Substitutions in an antibody Fv against an Erysipelothrix helix-turn-helix regulator

A lysine on the first helix of the target, an Erysipelothrix helix-turn-helix transcriptional regulator, distinguishes this site: in the starting antibody Fv, two aspartates and a tryptophan converge on it. All structures and binding effects here are computed, not measured, and may be mistaken.

Target sequence: MKKYTAKEVKALILDSAVKQFTSRGFETTRVQDIMDPLDGLTKGAFYHHFKSQKEIADKVVERMLPDRNVLDLMKFHSLS

Starting Fv: VH: QVQLQESGPGLVAPSQSLSITCTVSGFTSPYDDDNWVRQPPGKGLEWLGMINDEGVTRYNSALKSRLSISKDNSKSQVFLKMNSLHTDDTARYYCARTTGDGLAYWGQGTTLTVSS VL: DIVLTQSPASLSASVGETVTITCRASGNIYGDLAWYQQKQGKSPQLLVYSASSLEDGVPSRFSGSGSGTQYSLKINSLQPEDFGSYYCQHDFNNPWTFGGGTKLEIK

The two are predicted to dock like this:
Amino acid sequence: MKKYTAKEVKALILDSAVKQFTSRGFETTRVQDIMDPLDGLTKGAFYHHFKSQKEIADKVVERMLPDRNVLDLMKFHSLS
Amino acid sequence: QVQLQESGPGLVAPSQSLSITCTVSGFTSPYDDDNWVRQPPGKGLEWLGMINDEGVTRYNSALKSRLSISKDNSKSQVFLKMNSLHTDDTARYYCARTTGDGLAYWGQGTTLTVSS
Amino acid sequence: DIVLTQSPASLSASVGETVTITCRASGNIYGDLAWYQQKQGKSPQLLVYSASSLEDGVPSRFSGSGSGTQYSLKINSLQPEDFGSYYCQHDFNNPWTFGGGTKLEIK
Repeated sequence: MKKYTAKEVKALILDSAVKQFTSRGFETTRVQDIMDPLDGLTKGAFYHHFKSQKEIADKVVERMLPDRNVLDLMKFHSLS
Repeated sequence: QVQLQESGPGLVAPSQSLSITCTVSGFTSPYDDDNWVRQPPGKGLEWLGMINDEGVTRYNSALKSRLSISKDNSKSQVFLKMNSLHTDDTARYYCARTTGDGLAYWGQGTTLTVSS
Repeated sequence: DIVLTQSPASLSASVGETVTITCRASGNIYGDLAWYQQKQGKSPQLLVYSASSLEDGVPSRFSGSGSGTQYSLKINSLQPEDFGSYYCQHDFNNPWTFGGGTKLEIK
């Protein structure tokens, strides 16, 4: 049963993506890894908001850029 | 293409209730939310609340005690009800639809005047 | 409530000029900012969402930028159809709020 609005779902997916990219690295994180922690949400909800894992990665970088150099950290960790 | 059209009473007396209907037509998604926004004459925009496809609502907390948003998916209609009207509730009332990425689709709005 | 302060409140410009409208948030909204155009007597129309994402069908002369508490809408090479009012709006938390608007007039 869907208990969230569209904006809230997008925010939950973005927050999960930050956590997964930070722990797994950008290139090793899949859409299912992002959605698995989000109880009651499916890959359908992901694709409603984002076309791909690459698109959400770009949004994560854009969201975090003013506070820190998240892009450099994610790129360096994922390449290692 | 999504199209929205509001209809309402036009003129209402103070202390009474408002009921406005938004009729949604065209291609729609169960992931979209419908929102109510108002604009007093010559002034800015104020968000009132929203409803998702399953009927889950969120309200502007400043107005929550007077607002009710509901929908009938079989008729593709969204309803705004507001109780205890004041003259400062005079505004153009819009319904607008979002995918979560801004309010992409707007109706033309319907004007409500609250006057004795 | 997060308050959005737009500057300037009104602006006169000629066709072909480049203008920038600003929106300052009273707290961090993490890029959850949209821009709308409203022509007199008409409904608002979405231009930009998520600070910098251009809505489909909006001319590329429009661009949004900013982060944290500071956001801007830039209109390159103004066209006659660009005159009207512009509003910023955040969708970060409840309630969603709009800026006070900027009226863009032809000189």

That lysine is Lys7. Binder residues are marked HC (heavy chain) or LC (light chain) and numbered sequentially along each chain; unmarked residues belong to the target. The starting design is the initial lead.

Trial 1. Status of HC D32Y + HC M50Y: predicted affinity falls below the current lead's. HC Asp32 in CDR-H1 only grazes His48, while HC Met50 in CDR-H2 rests against Thr5. The variant has no reliable pose; two added rings may be too bulky.

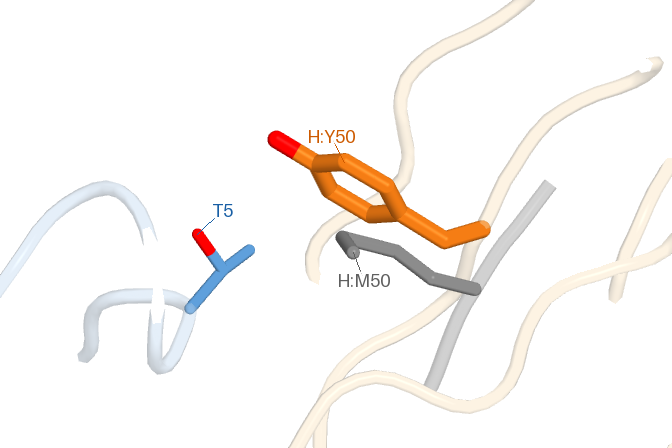
HC M50Y beside Thr5, with the old side chain gray, the new one orange and target residues blue. Throughout, dashed lines are the polar contacts of just the one model drawn; the discussion ignores those that don't recur across predictions.

Trial 2. Consider HC E54D + LC N94Y, which is predicted to help binding. HC Glu54 in CDR-H2 simply packs against Lys2; the shorter aspartate forms a salt bridge and a backbone hydrogen bond with it and touches Met1. In CDR-L3, tyrosine reaches where asparagine makes no steady contact, hydrogen bonding to Thr5 and Glu8. Although LC Asp91 loses its Lys7 salt bridge, both substitutions carry forward.

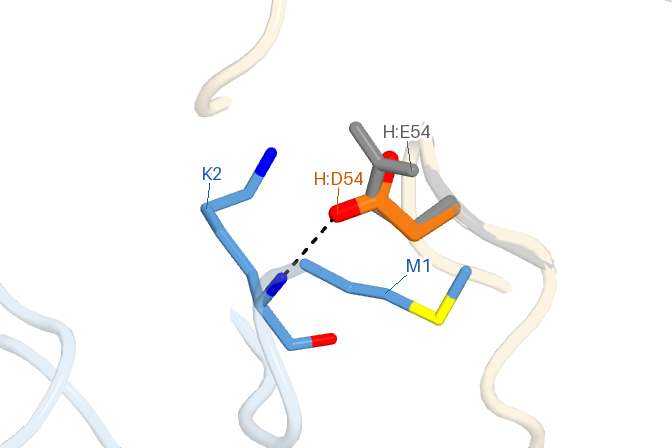
HC E54D near Met1 and Lys2, with the old binder overlaid on the new pose.

Trial 3. The takeaway for HC G100E + LC N93K is that modelled binding deteriorates sharply. HC Gly100 in CDR-H3 skims Ala6, Lys7 and Lys10, and LC Asn93 has no stable partner. No dependable pose emerges to show which new charge is responsible.

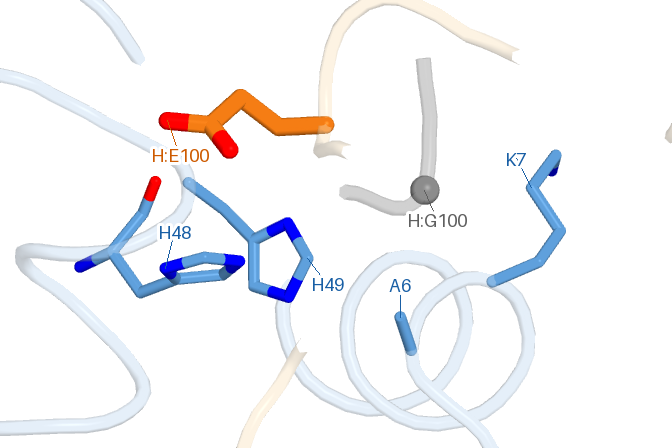
HC G100E on the lead's pose, near Ala6, Lys7, His48 and His49.

Trial 4. HC G100E + LC F92Y seems, by computation, to hurt binding badly. LC Phe92 in CDR-L3 makes no steady contact, and the pose is again uncertain. The repeated glutamate is a suspect, but it is not tested alone.

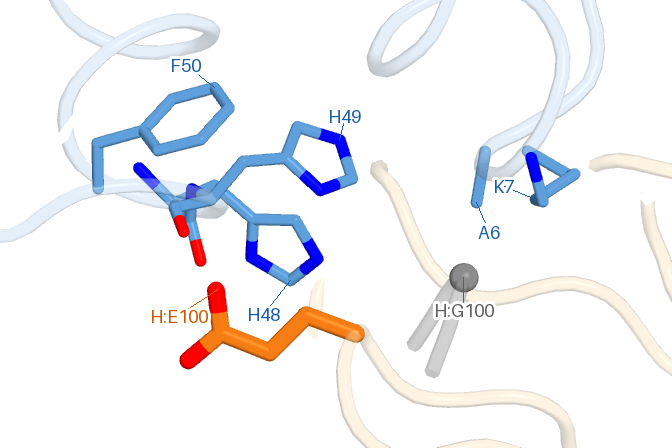
HC G100E on the lead's pose, near Ala6, Lys7, His48, His49 and Phe50.

Trial 5. In the modelled complex, HC D32N + LC G31R binds less favorably than the current lead. The arginine gives CDR-L1 a new salt bridge to Glu62, and LC Asp91 regains its bridge to Lys7, while HC Asn32 holds no steady contact. However, HC Pro30 and HC Asp54 lose hydrogen bonds to Lys2, which may outweigh those gains.

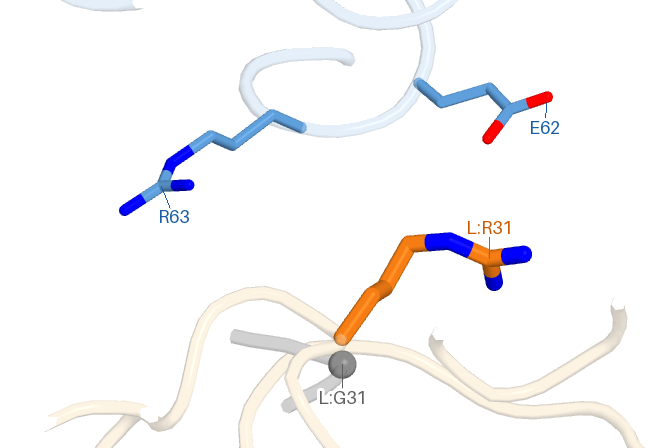
LC G31R beside Glu62 and Arg63.

Trial 6. Status of HC D54E + LC D91Q: predicted affinity drops steeply, and the pose is unreliable. The first substitution lengthens the side chain engaging Met1 and Lys2; the second neutralizes an acid against Lys7. Either could disturb the hold on a lysine.

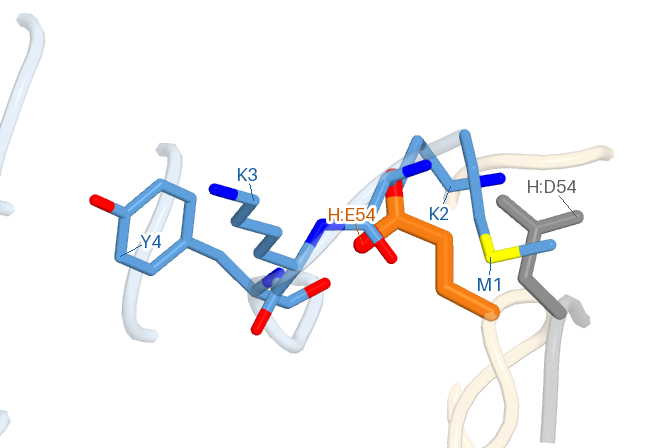
HC D54E on the lead's pose, near Met1, Lys2, Lys3 and Tyr4.

Trial 7. Next is HC D32N + HC M50I, which is expected to help binding. HC Asn32 again lacks a steady partner, and isoleucine keeps methionine's packing on Thr5. HC Tyr31 gains Ala6, while HC Asn52 gains Thr5 and a hydrogen bond to the Lys2 backbone. The branched side chain may seat these loops better, despite lost polar contacts to Lys2, Lys3 and Lys10. Both substitutions are kept.

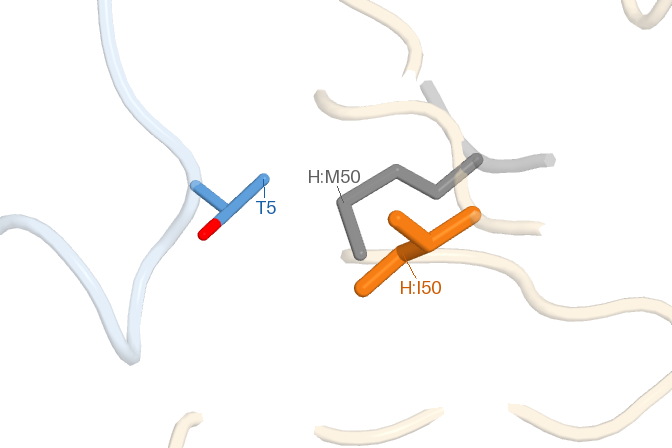
HC M50I beside Thr5.

Trial 8. For HC D54G + LC Y94N, the takeaway is that predicted binding deteriorates. Glycine barely reaches Lys2, giving up the aspartate's packing and backbone hydrogen bond. Asparagine loses the tyrosine's contacts with Thr5 and Glu8. Both replacements appear too short.

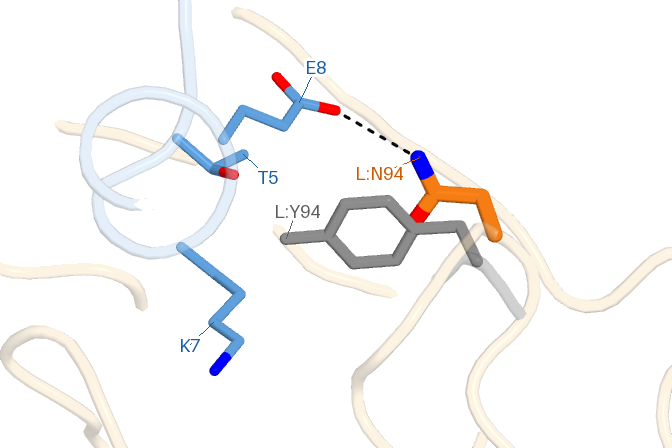
LC Y94N near Thr5, Lys7 and Glu8.

Trial 9. HC Y31F + HC G100V appears to hurt binding in the model. Without its hydroxyl, the CDR-H1 ring keeps His48 but trades Lys2 and Ala6 for Ala45. The valine only brushes His49. Two hydrogen bonds to Lys2 and the packing of HC Ile50 on Thr5 also vanish, suggesting a looser grip on the N terminus.

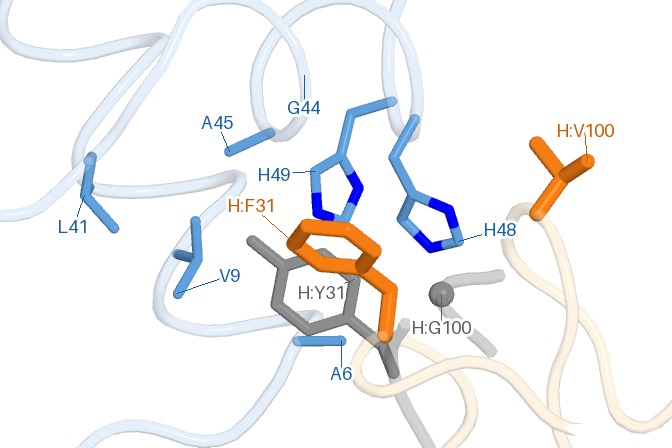
HC Y31F + HC G100V near Ala6, Val9, Ala45, His48 and His49.

Trial 10. The HC T99L + LC N28M variant is computed to bind less favorably than the current lead. Leucine in CDR-H3 retains threonine's backbone hydrogen bond to His48, and methionine in CDR-L1, like asparagine, scarcely meets Pro66. HC Asn52 loses its contacts with Lys2 and Thr5, for reasons the local contacts do not reveal.

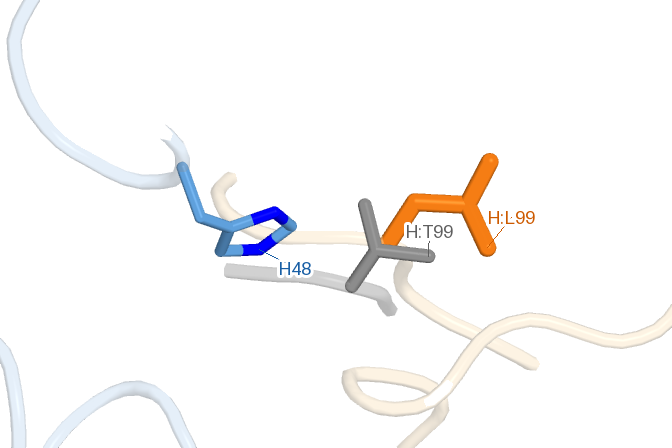
HC T99L beside His48.

Trial 11. Status of HC G100E + LC G31R: predicted affinity improves over the current lead. Where glycine offers almost nothing, HC Glu100 forms a salt bridge with Lys10 and hydrogen bonds with His48 and His49. LC Arg31 pairs with Glu62, and HC Tyr31 gains His49. These gains apparently outweigh the lost HC Asp101 bridges to Lys7 and Lys10 and the HC Thr99 bond to His48. Both substitutions carry forward; their earlier setbacks suggest that partners and background matter.

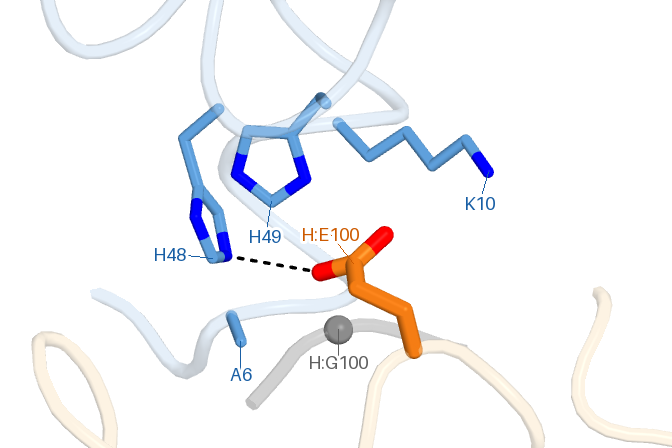
HC G100E among Ala6, Lys10, His48 and His49.

Trial 12. Turning to HC Y31K + LC D91N, the pair is predicted to hurt binding severely, with no trustworthy pose. Lysine replaces a ring touching Lys2, Ala6, Val9, His48 and His49, bringing positive charge to an already basic surface. Asparagine cannot keep the salt bridge to Lys7.

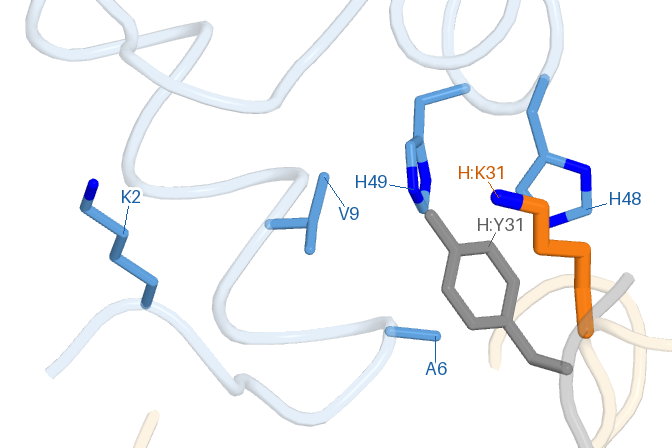
HC Y31K near Lys2, Ala6, Val9, His48 and His49.

Trial 13. The takeaway for HC R58L + LC D32G is a large decline in computed binding. HC Arg58 in CDR-H2 pairs with Glu8, and LC Asp32 in CDR-L1 with Lys7 and Lys59. Removing both charges plausibly explains why no settled pose is found.

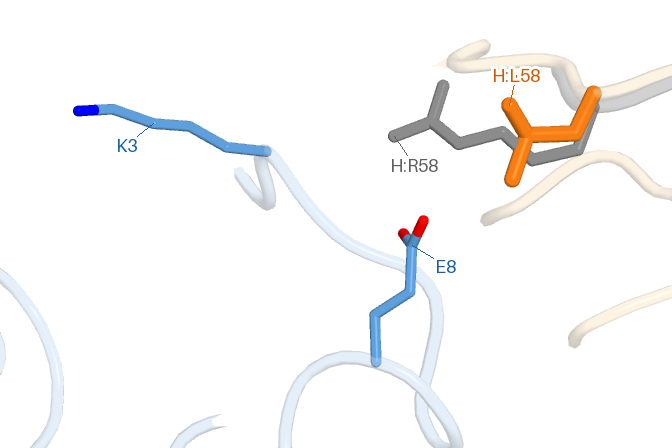
HC R58L on the lead's pose, near Lys3 and Glu8.

Trial 14. HC Y31Q + HC E100S seems to hurt modelled binding greatly. Glutamine touches Ala6 and hydrogen bonds to His48, but covers much less than tyrosine. Serine keeps none of the glutamate's contacts, and packing on Thr5 thins. HC Asp101 recovers its bridges to Lys7 and Lys10, apparently too little compensation.

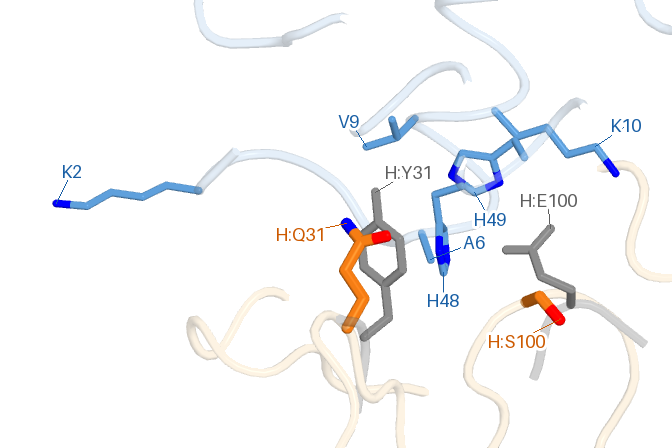
HC Y31Q + HC E100S near Lys2, Ala6, Val9, Lys10, His48 and His49.

Trial 15. In the predicted complex, HC D54I + LC Y30D binds far less favorably than the current lead. Isoleucine still touches Lys2 but loses Met1 and the backbone hydrogen bond, and neighboring CDR-H2 contacts with Lys2 and Thr5 disappear. LC Asp30 packs on Arg63 as tyrosine does, without gaining a salt bridge.

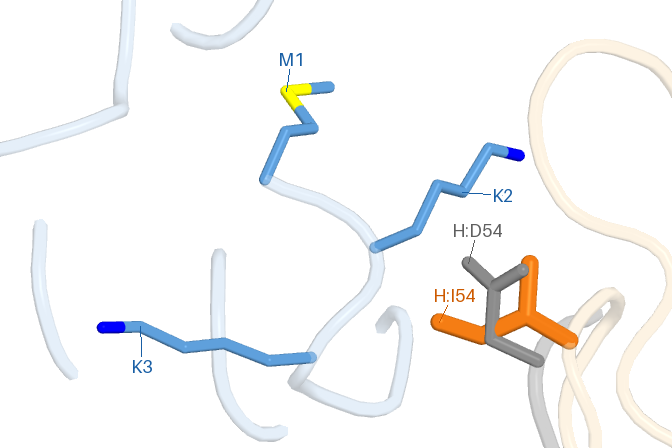
HC D54I near Met1, Lys2 and Lys3.

Trial 16. Status of HC N52M + LC F92N: predicted affinity is greatly diminished, and the pose is unresolved. Methionine lacks the amide with which HC Asn52 bonds to the Lys2 and Tyr4 backbones. That seems the likelier cause, since LC Phe92 only grazes Arg63.

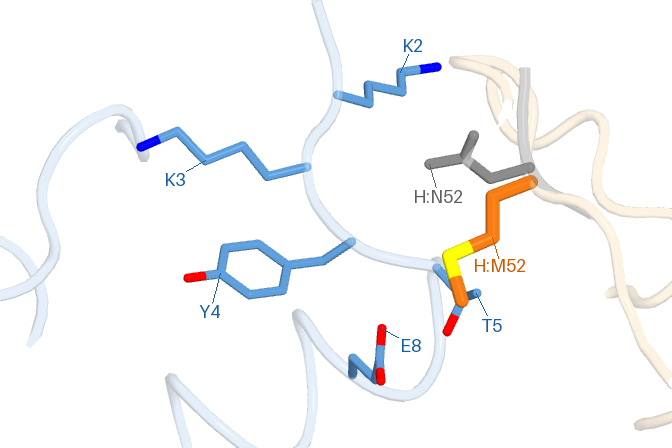
HC N52M on the lead's pose, near Lys2, Tyr4 and Thr5.

Trial 17. Consider HC Y31Q + HC R58Y, which is expected to hurt binding substantially. The pair removes both the broadly packed CDR-H1 ring and the charge opposite Glu8. No credible pose remains, so their contributions cannot be separated.

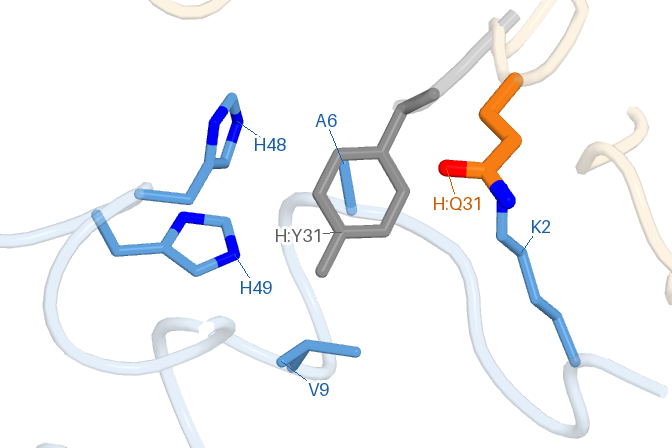
HC Y31Q on the lead's pose, near Lys2, Ala6, Val9, His48 and His49.

Trial 18. For HC D33Y + LC D91G, predicted binding deteriorates markedly, without a reliable pose. HC Asp33 in CDR-H1 packs on Thr5 and bonds to the Ala6 backbone, where a ring may not fit. Glycine strips away a charged partner of Lys7.

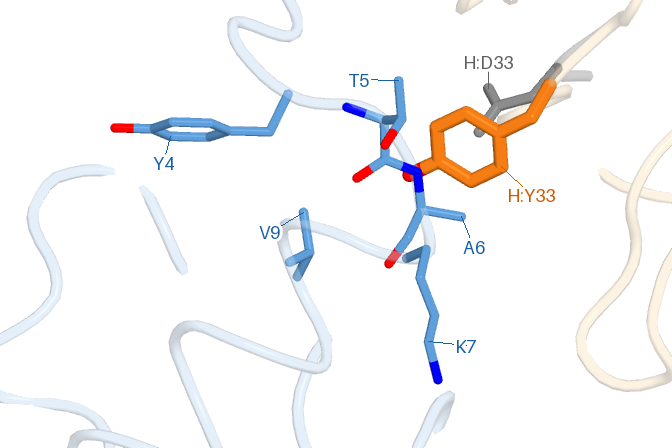
HC D33Y on the lead's pose, near Thr5, Ala6 and Lys7.

The best design is that of trial 11, carrying HC D32N + HC M50I + HC E54D + HC G100E + LC G31R + LC N94Y. Its predicted binding is far better than the starting design's, with moderate confidence in the interface.

Final Fv: VH: QVQLQESGPGLVAPSQSLSITCTVSGFTSPYNDDNWVRQPPGKGLEWLGIINDDGVTRYNSALKSRLSISKDNSKSQVFLKMNSLHTDDTARYYCARTTEDGLAYWGQGTTLTVSS VL: DIVLTQSPASLSASVGETVTITCRASGNIYRDLAWYQQKQGKSPQLLVYSASSLEDGVPSRFSGSGSGTQYSLKINSLQPEDFGSYYCQHDFNYPWTFGGGTKLEIK

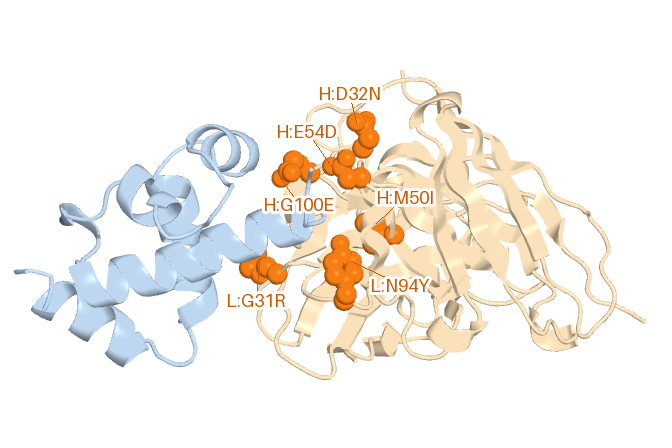
The final complex, with the target pale blue, the binder pale orange and side chains differing from the start as orange spheres.

Because substitutions come in pairs, single-position preferences are inferences. The predictions favor matched charges: LC Asp32 and LC Asp91 at Lys7, HC Glu100 at Lys10 and the two histidines, HC Arg58 at Glu8, and LC Arg31 at Glu62. The N-terminal backbone suits short polar side chains, namely HC Asp33, HC Asn52 and HC Asp54. Packing is best supplied by HC Tyr31 between Lys2 and His49, with HC Ile50 and LC Tyr94 against Thr5. The models argue against neutralizing the paired charges, replacing those tyrosines, crowding Thr5 with rings from the heavy chain, or exchanging backbone-binding groups for hydrophobic ones.